The binder covered a surface where an exposed β-strand runs alongside a helix and the short stretch that follows it. This surface belongs to a TonB C-terminal domain-containing protein from Flavobacteriales, and the binder was a 66-residue minibinder.

Target sequence: MKKLLIFAVLMTSVNIFSQEAASANQEKIDINNTIYEDIPDKAEFPGGINAFRNNFSQTFKAGKVNGRGQIKSEVRFVVDQQGMITDITTIGENKSMNKEMERAIKAMSKTKWIPAKIDGQPVKFRFKLPITINLEN

Starting binder: EDDFFNPDDLPENDDFGLYIKARREEDGNRYYIALYTPDEVIVFYFDADDDGNNPKLKRVETYKRQ

Predicted structure:
């Protein structure tokens, strides 16, 4: 339980009321609407890259993918300022691969991520995760 | 078995990515998950049942790229 959550609610209330809040709201909206991709303090799965890999491998079900040989796809998703996953989309020609990638990322979104930061401030961050599966036999 | 993981199969142009290779065996599936960056690869090897369920981690290897 963190006292910082109460502070965030108060800031939201002020922004609704004022025309000068519209100018601050414009700057805040620009920050809220800006999704960063290439910054040093990237969003991170709790436990780091190894935890992400282990969790994804136990979540992703290769048996749900129809096909043989190499199947390529890319899942894109946003980690917001609160560490929540939004905007899950996929790019790929194999529908079952895309569906399973989206399911796996959605299942992993039940864990709060560590948000990306600029100068210590949480920002939205888009992951572009290329995934290739090779189904031999 | 020695050429199951082949680093030449990994894409080169991403900040990071995942490469999964699955091979059906008599008693289930072997697969690995490679997390790659331009500089390095970490490969996790698993055995799993026929549907890819119940994966058991068998080996982890770190592999430096060019």
């Amino acid at each position: 339980m963190k006292k910082l959550l109460i502070f965030a609610v108060l800031m939201t209330s002020v922004n609704i009321f004022s025309q000068e809040a519209a100018s601050a709201n414009q700057e805040k909206i620009d920050i809220n609407n800006t999704i960063y991709e290439d910054i040093p303090d990237k969003a991170e799965f709790p436990g780091g890259i190894n935890a992400f890999r282990n969790n994804f491998s136990q979540t992703f079900k290769a048996g749900k993918v129809n096909g043989r040989g190499q199947i390529k796809s890319e899942v894109r998703f946003v980690v917001d300022q609160q560490g929540m996953i939004t905007d899950i989309t996929t790019i790929g020609e194999n529908k079952s691969m895309n569906k399973e990638m989206e399911r796996a990322i959605k299942a992993m979104s039940k864990t709060k991520w560590i948000p990306a930061k600029i100068d210590g401030q949480p920002v939205k961050f888009r992951f572009k995760l290329p995934i290739t599966i090779n189904l031999e036999n | 078995e020695d050429d199951f993981f082949n680093p030449d199969d990994l894409p080169e142009n991403d900040d990071f990515g995942l490469y999964i290779k699955a091979r059906r065996e008599e008693d289930g599936n072997r697969y690995y998950i490679a997390l790659y960056t331009p500089d390095e690869v970490i490969v996790f090897y698993f055995d799993a049942d026929d549907d890819g369920n119940n994966p058991k981690l068998k080996r982890v290897e770190t592999y430096k790229r060019q």

In the starting model, the binder's first strand paired backbone to backbone with target residues P130 to E136, while its second and third strands lay against the target helix around R53 and S57. All structures and binding effects here were computed with a model, not measured. Each variant was made from and compared with the template, meaning the best design up to that point.

Y19->T + F44->H ranked worse than the starting template. On the first strand, Y19 had rested on target T132, which threonine only grazed. On the third, F44 had covered target N50, R53 and N54, whereas histidine hydrogen-bonded to S57. The binder also shifted, taking its L18 away from target F56, L129 and I131.

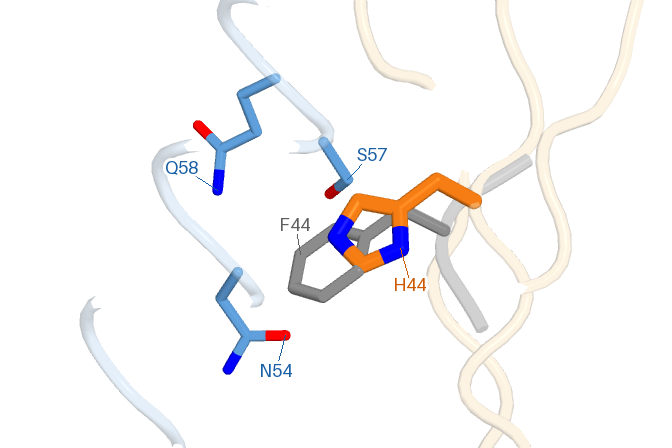
F44->H near target N54, S57 and Q58, with the old binder overlaid on the new pose (old side chain gray, new one orange, target residues blue). Dashes in these pictures mark polar contacts in a single prediction; the description keeps to bonds found in a majority of the models.

I20->H + L35->E scored below the template. I20 had sat against hydrophobic target F60 and I133. With histidine there, the pairing slid along the target strand, from T132 and N134 to N134 and E136. On the second strand, glutamate kept the leucine's contact with target R53 but lost I49. Either polar replacement may have been costly.

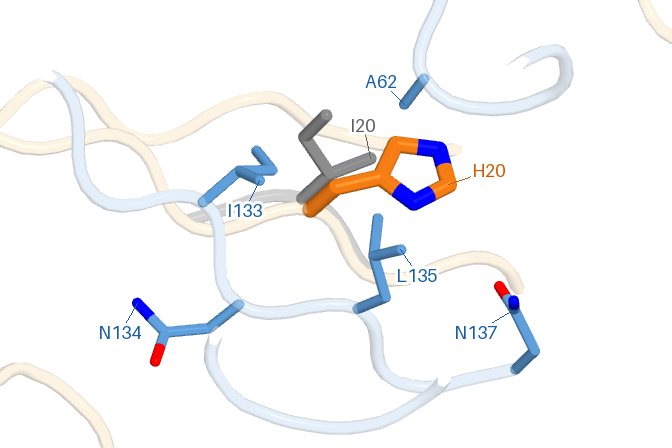
I20->H near target A62, I133, N134 and L135, with the old binder overlaid on the new pose.

L18->K + A22->G + L35->P was predicted to diminish binding sharply. No reliable pose emerged, so the new contacts are unknown. Lysine would bring a charge to where L18 had met target F56, L129 and I131, and both glycine and proline tend to destabilize strands, so all three were plausible causes.

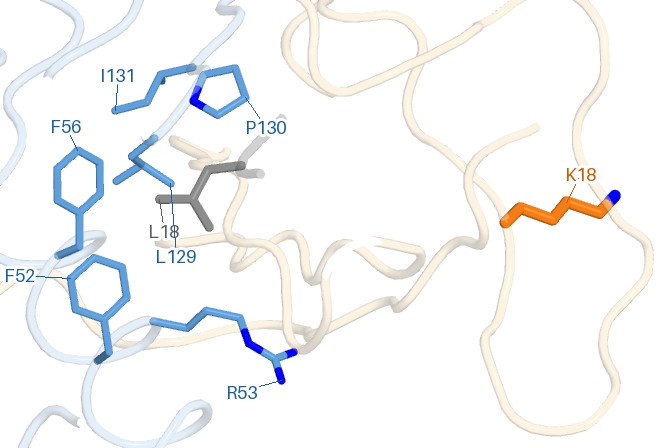
L18->K overlaid on the earlier design's pose, near target F56, L129 and I131.

D15->Y + R23->M + F44->Y ranked worse, and the model could not place this variant with confidence either. Loop residue D15 had made no lasting target contact, R23 had formed a salt bridge with target E136, and F44 had lain on the helix. Methionine cannot make that bridge, which may be part of the explanation.

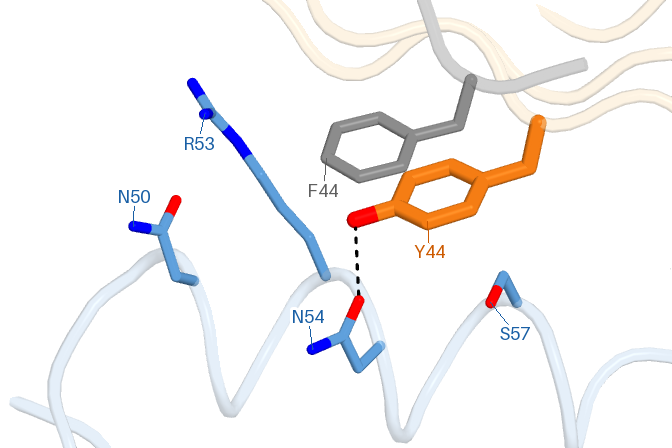
F44->Y with target N50, R53, N54 and S57.

R23->E + L35->K + F46->L scored far below the template, again with an uncertain pose. Charge repulsion is a reasonable guess, since binder position 23 had faced target E136 and position 35 had faced target R53. The F46 ring that had touched target S57 was also gone.

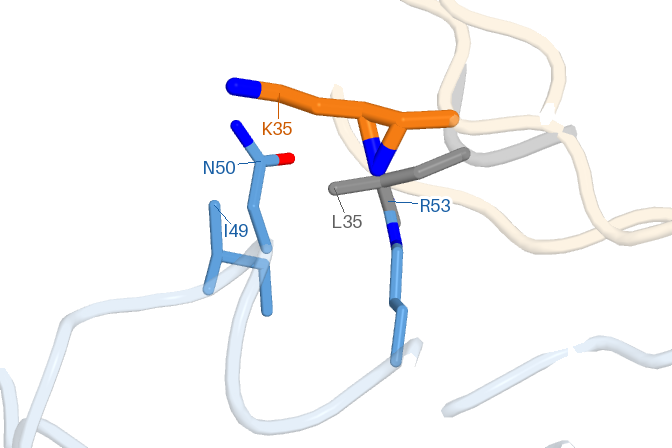
L35->K with target I49, N50 and R53.

L35->F was predicted to boost binding greatly. Leucine had touched target I49 and R53, while phenylalanine lay against R53, F56 and S57. The broad ring probably filled the space along the helix more fully, with target F56 as an aromatic partner. Binder Y19 also gained a hydrogen bond to target N134. This variant became the template.

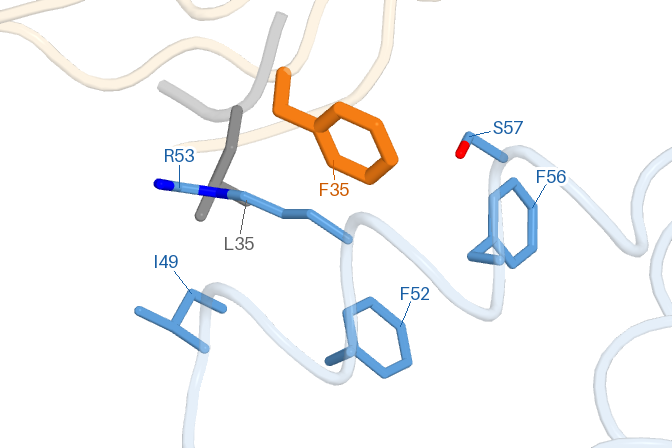
L35->F with target I49, R53, F56 and S57.

F35->M ranked far worse than the new template. Methionine reached target F52 and R53 but gave up F56 and S57, suggesting that hydrophobicity alone was not enough and the ring's shape mattered.

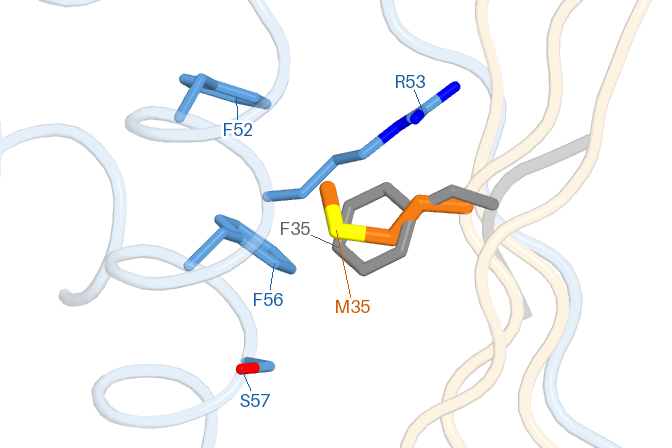
F35->M with target F52, R53, F56 and S57.

With I33->S, the design scored below the template. This second-strand isoleucine had leaned on target S57 and F60, whereas serine only brushed S57. Binder F35 lost its own contact with target S57, so I33 may also have supported its neighbor.

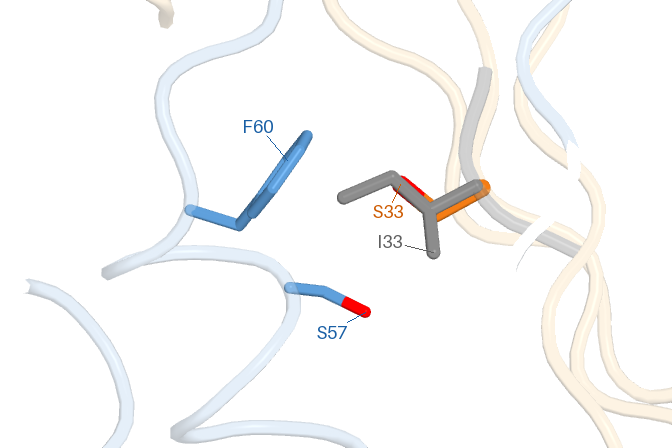
I33->S with target S57 and F60.

G17->K was predicted to diminish binding severely. The first-strand glycine had lightly touched target L129 and P130, and lysine found no stable partner. Binder R24 gained hydrogen bonds to the target backbone at A62 and V65. These contacts do not explain so large a drop.

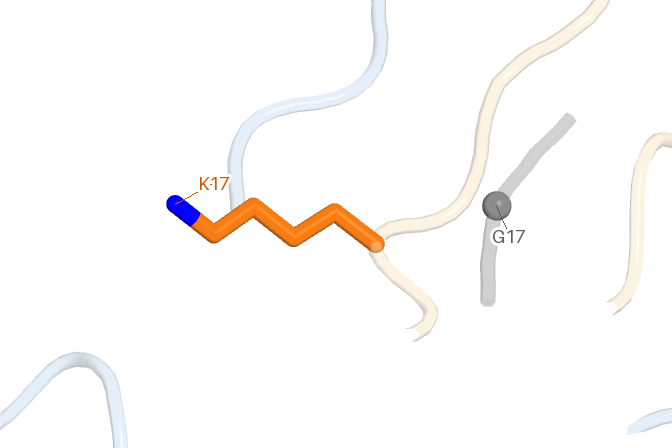
G17->K with the old binder overlaid on the new pose and no target residue close enough to draw.

L18->I + A22->L scored above the template. Isoleucine kept the contacts with target F56, L129 and I131, and both positions kept their backbone pairing. L22 additionally reached target L135, and binder G52 gained a backbone hydrogen bond with target A62. The extra hydrophobic contact may have helped, though neither replacement was tested alone. Both were carried forward.

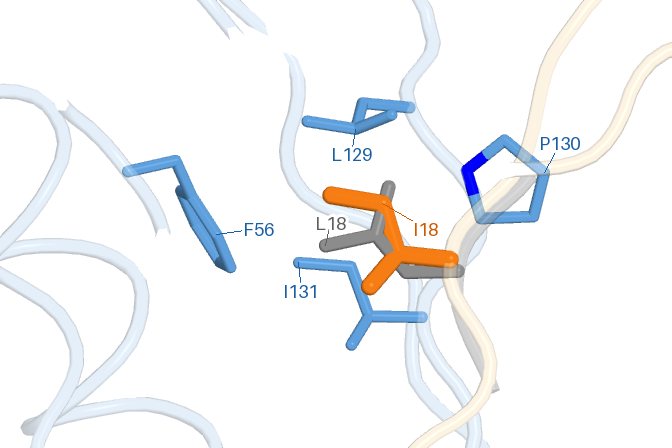
L18->I with target F56, L129, P130 and I131.

I18->Y + I20->N ranked far worse. The backbone hydrogen bonds survived, but tyrosine lost target L129 and asparagine lost target F60. Strand pairing apparently needed well-fitting nonpolar side chains alongside it.

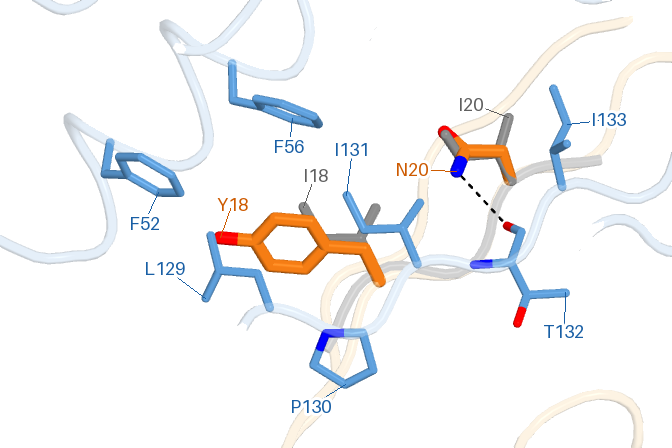
I18->Y + I20->N with target F56, L129, I131 and I133.

For P11->I + F16->A, the prediction was diminished binding. Loop residue P11 had only skimmed target T132, and isoleucine made no lasting contact. F16 had been nestled among target I49, F52 and L129, all beyond the reach of alanine, making it the likelier source of the loss.

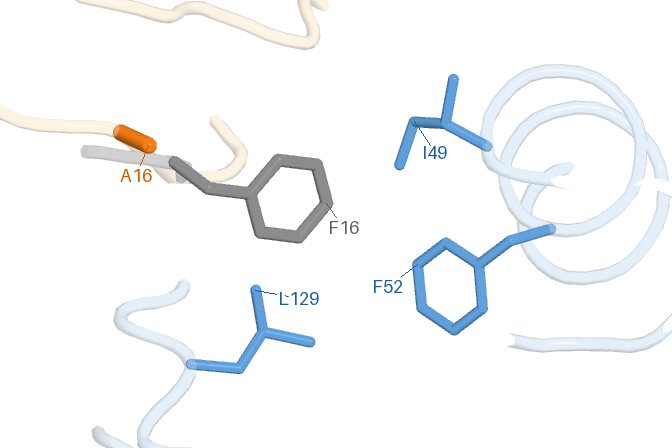
F16->A with target I49, F52 and L129.

N13->D + N29->I + N53->D ranked better. Binder N13 had lacked a stable partner and binder N53 had touched target G63. As aspartates, these loop residues formed salt bridges with target K72 and K64, respectively, while I29 on the second strand hardly reached target G63. Matching the lysines at the rim with negative charges probably helped, although the replacements were not separated. All three entered the template.

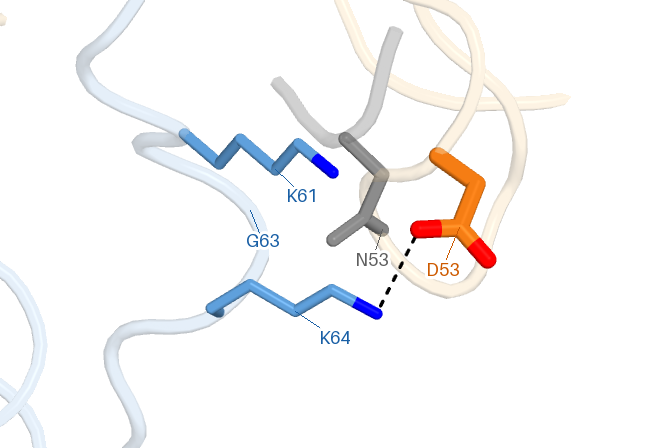
N53->D with target K61, G63 and K64.

K21->S + I33->G + I42->S scored far below that template. S21 lost the salt bridge to target E136, G33 left target S57 and F60 untouched, and S42 hydrogen-bonded to target R53 where isoleucine had packed against it. The new bond seemingly could not make up for trimming side chains on all three strands.

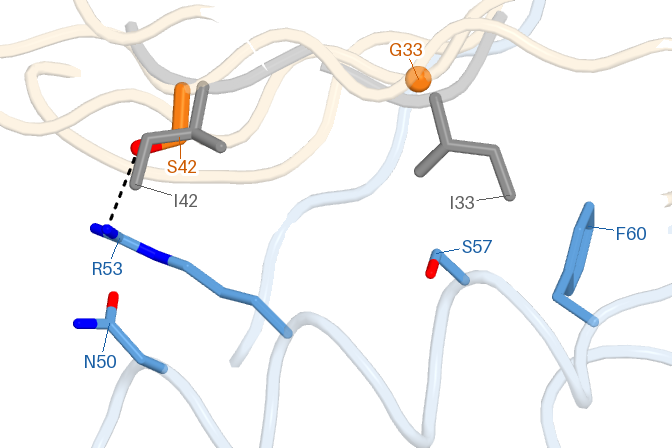
I42->S + I33->G with target N50, R53, S57 and F60.

P11->N + Y19->T ranked worse. Proline's faint contacts with target K72 and T132 disappeared, and threonine scarcely met target T132 and N134, which Y19 had covered. Both variants containing Y19->T fell behind, hinting that the large ring was useful, though each carried another replacement.

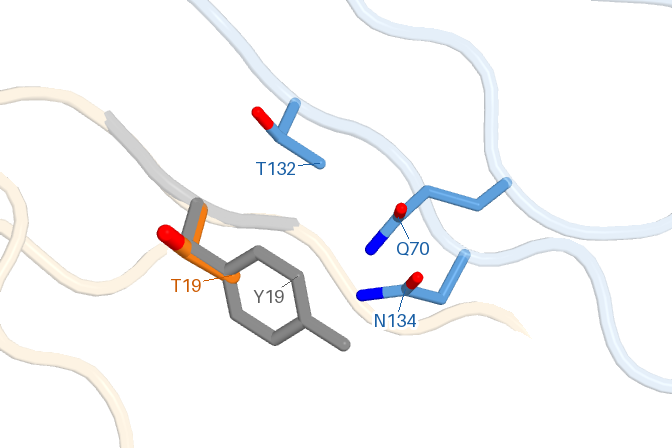
Y19->T with target Q70, T132 and N134.

I18->S + I33->L + F35->Y was predicted to diminish binding greatly. Serine lost target F56 and L129, along with the backbone bond to P130. Leucine traded target F60 for F56, while tyrosine left F56 and hydrogen-bonded to target S57 and the R53 backbone. Together they probably eroded the hydrophobic center of the interface.

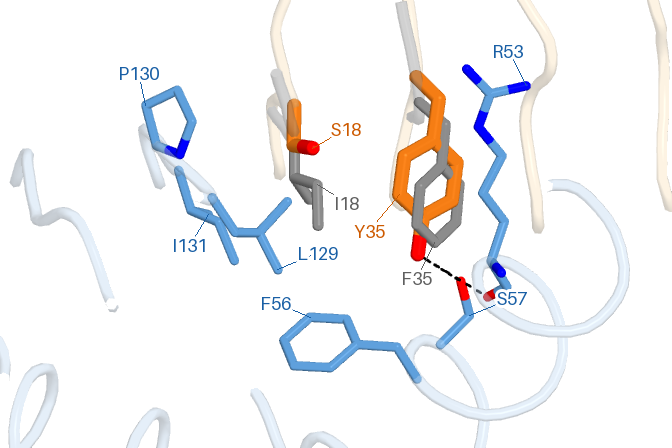
I18->S + F35->Y with target R53, F56, S57, L129 and I131.

P11->Q + F16->V + F44->W scored far below the template. Glutamine gained a hydrogen bond to target K72, and tryptophan kept the helix contacts while adding a hydrogen bond to target S57. However, valine lost the contact F16 had made with target P130, and binder E40 and I42 both parted from target R53. Those losses may have outweighed the new bonds.

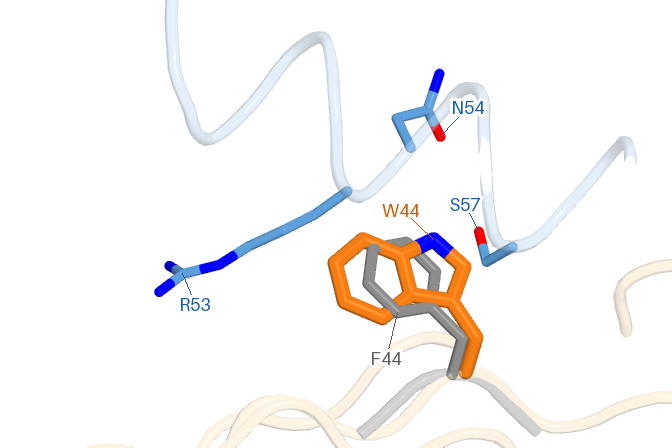
F44->W with target R53, N54 and S57.

P11->V + I18->Y + L22->R ranked far worse. Valine lost proline's light contacts. Tyrosine kept the partners of I18 and added target R53, while arginine kept target L135 and hydrogen-bonded to the backbone of A62 and V65. Elsewhere, binder F35 lost target S57 and binder E40 lost its salt bridge to target R53. The bulkier residues may have disturbed the fit, but the contacts give no clear answer.

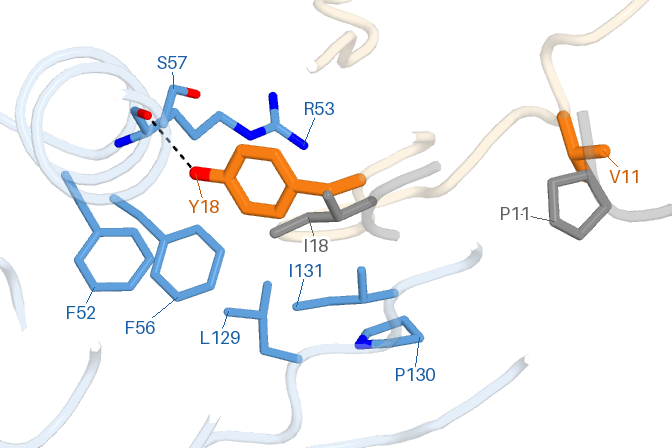
I18->Y + P11->V with target R53, F56, L129 and I131.

The best design overall therefore carried N13->D + L18->I + A22->L + N29->I + L35->F + N53->D. It ranked far better than the start, and its interface was predicted with confidence.

Final binder: EDDFFNPDDLPEDDDFGIYIKLRREEDGIRYYIAFYTPDEVIVFYFDADDDGDNPKLKRVETYKRQ

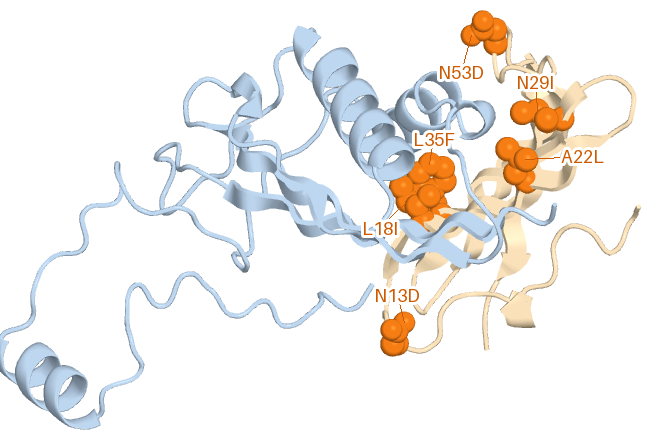
The whole final complex, with the target pale blue, the binder pale orange and the side chains that differ from the start as orange spheres.

Against this target, the predictions favored a binder strand paired with target P130 to E136 through binder positions 18, 20 and 22, each with an aliphatic side chain. In the best design, I18 met target F56, L129 and I131, I20 met target F60 and I133, and L22 met target A62 and L135. Aromatic F16 and Y19 flanked this core on the binder. Over the target helix, the clearest preference was for phenylalanine at binder position 35, supported by I33, with I42, F44 and F46 completing the cover. At the rim, the favored charges were complementary: binder D13, D53 and E40 opposite target K72, K64 and R53, and binder K21 and R23 opposite target E136.

The predictions disfavored lysine at binder position 17, serine at 33 and methionine at 35, each tested alone. Combined replacements also argued against polar residues or tyrosine at 18, polar residues at 20, and smaller side chains at 16 and 19. Variants that gained hydrogen bonds while giving up close nonpolar packing repeatedly ranked worse.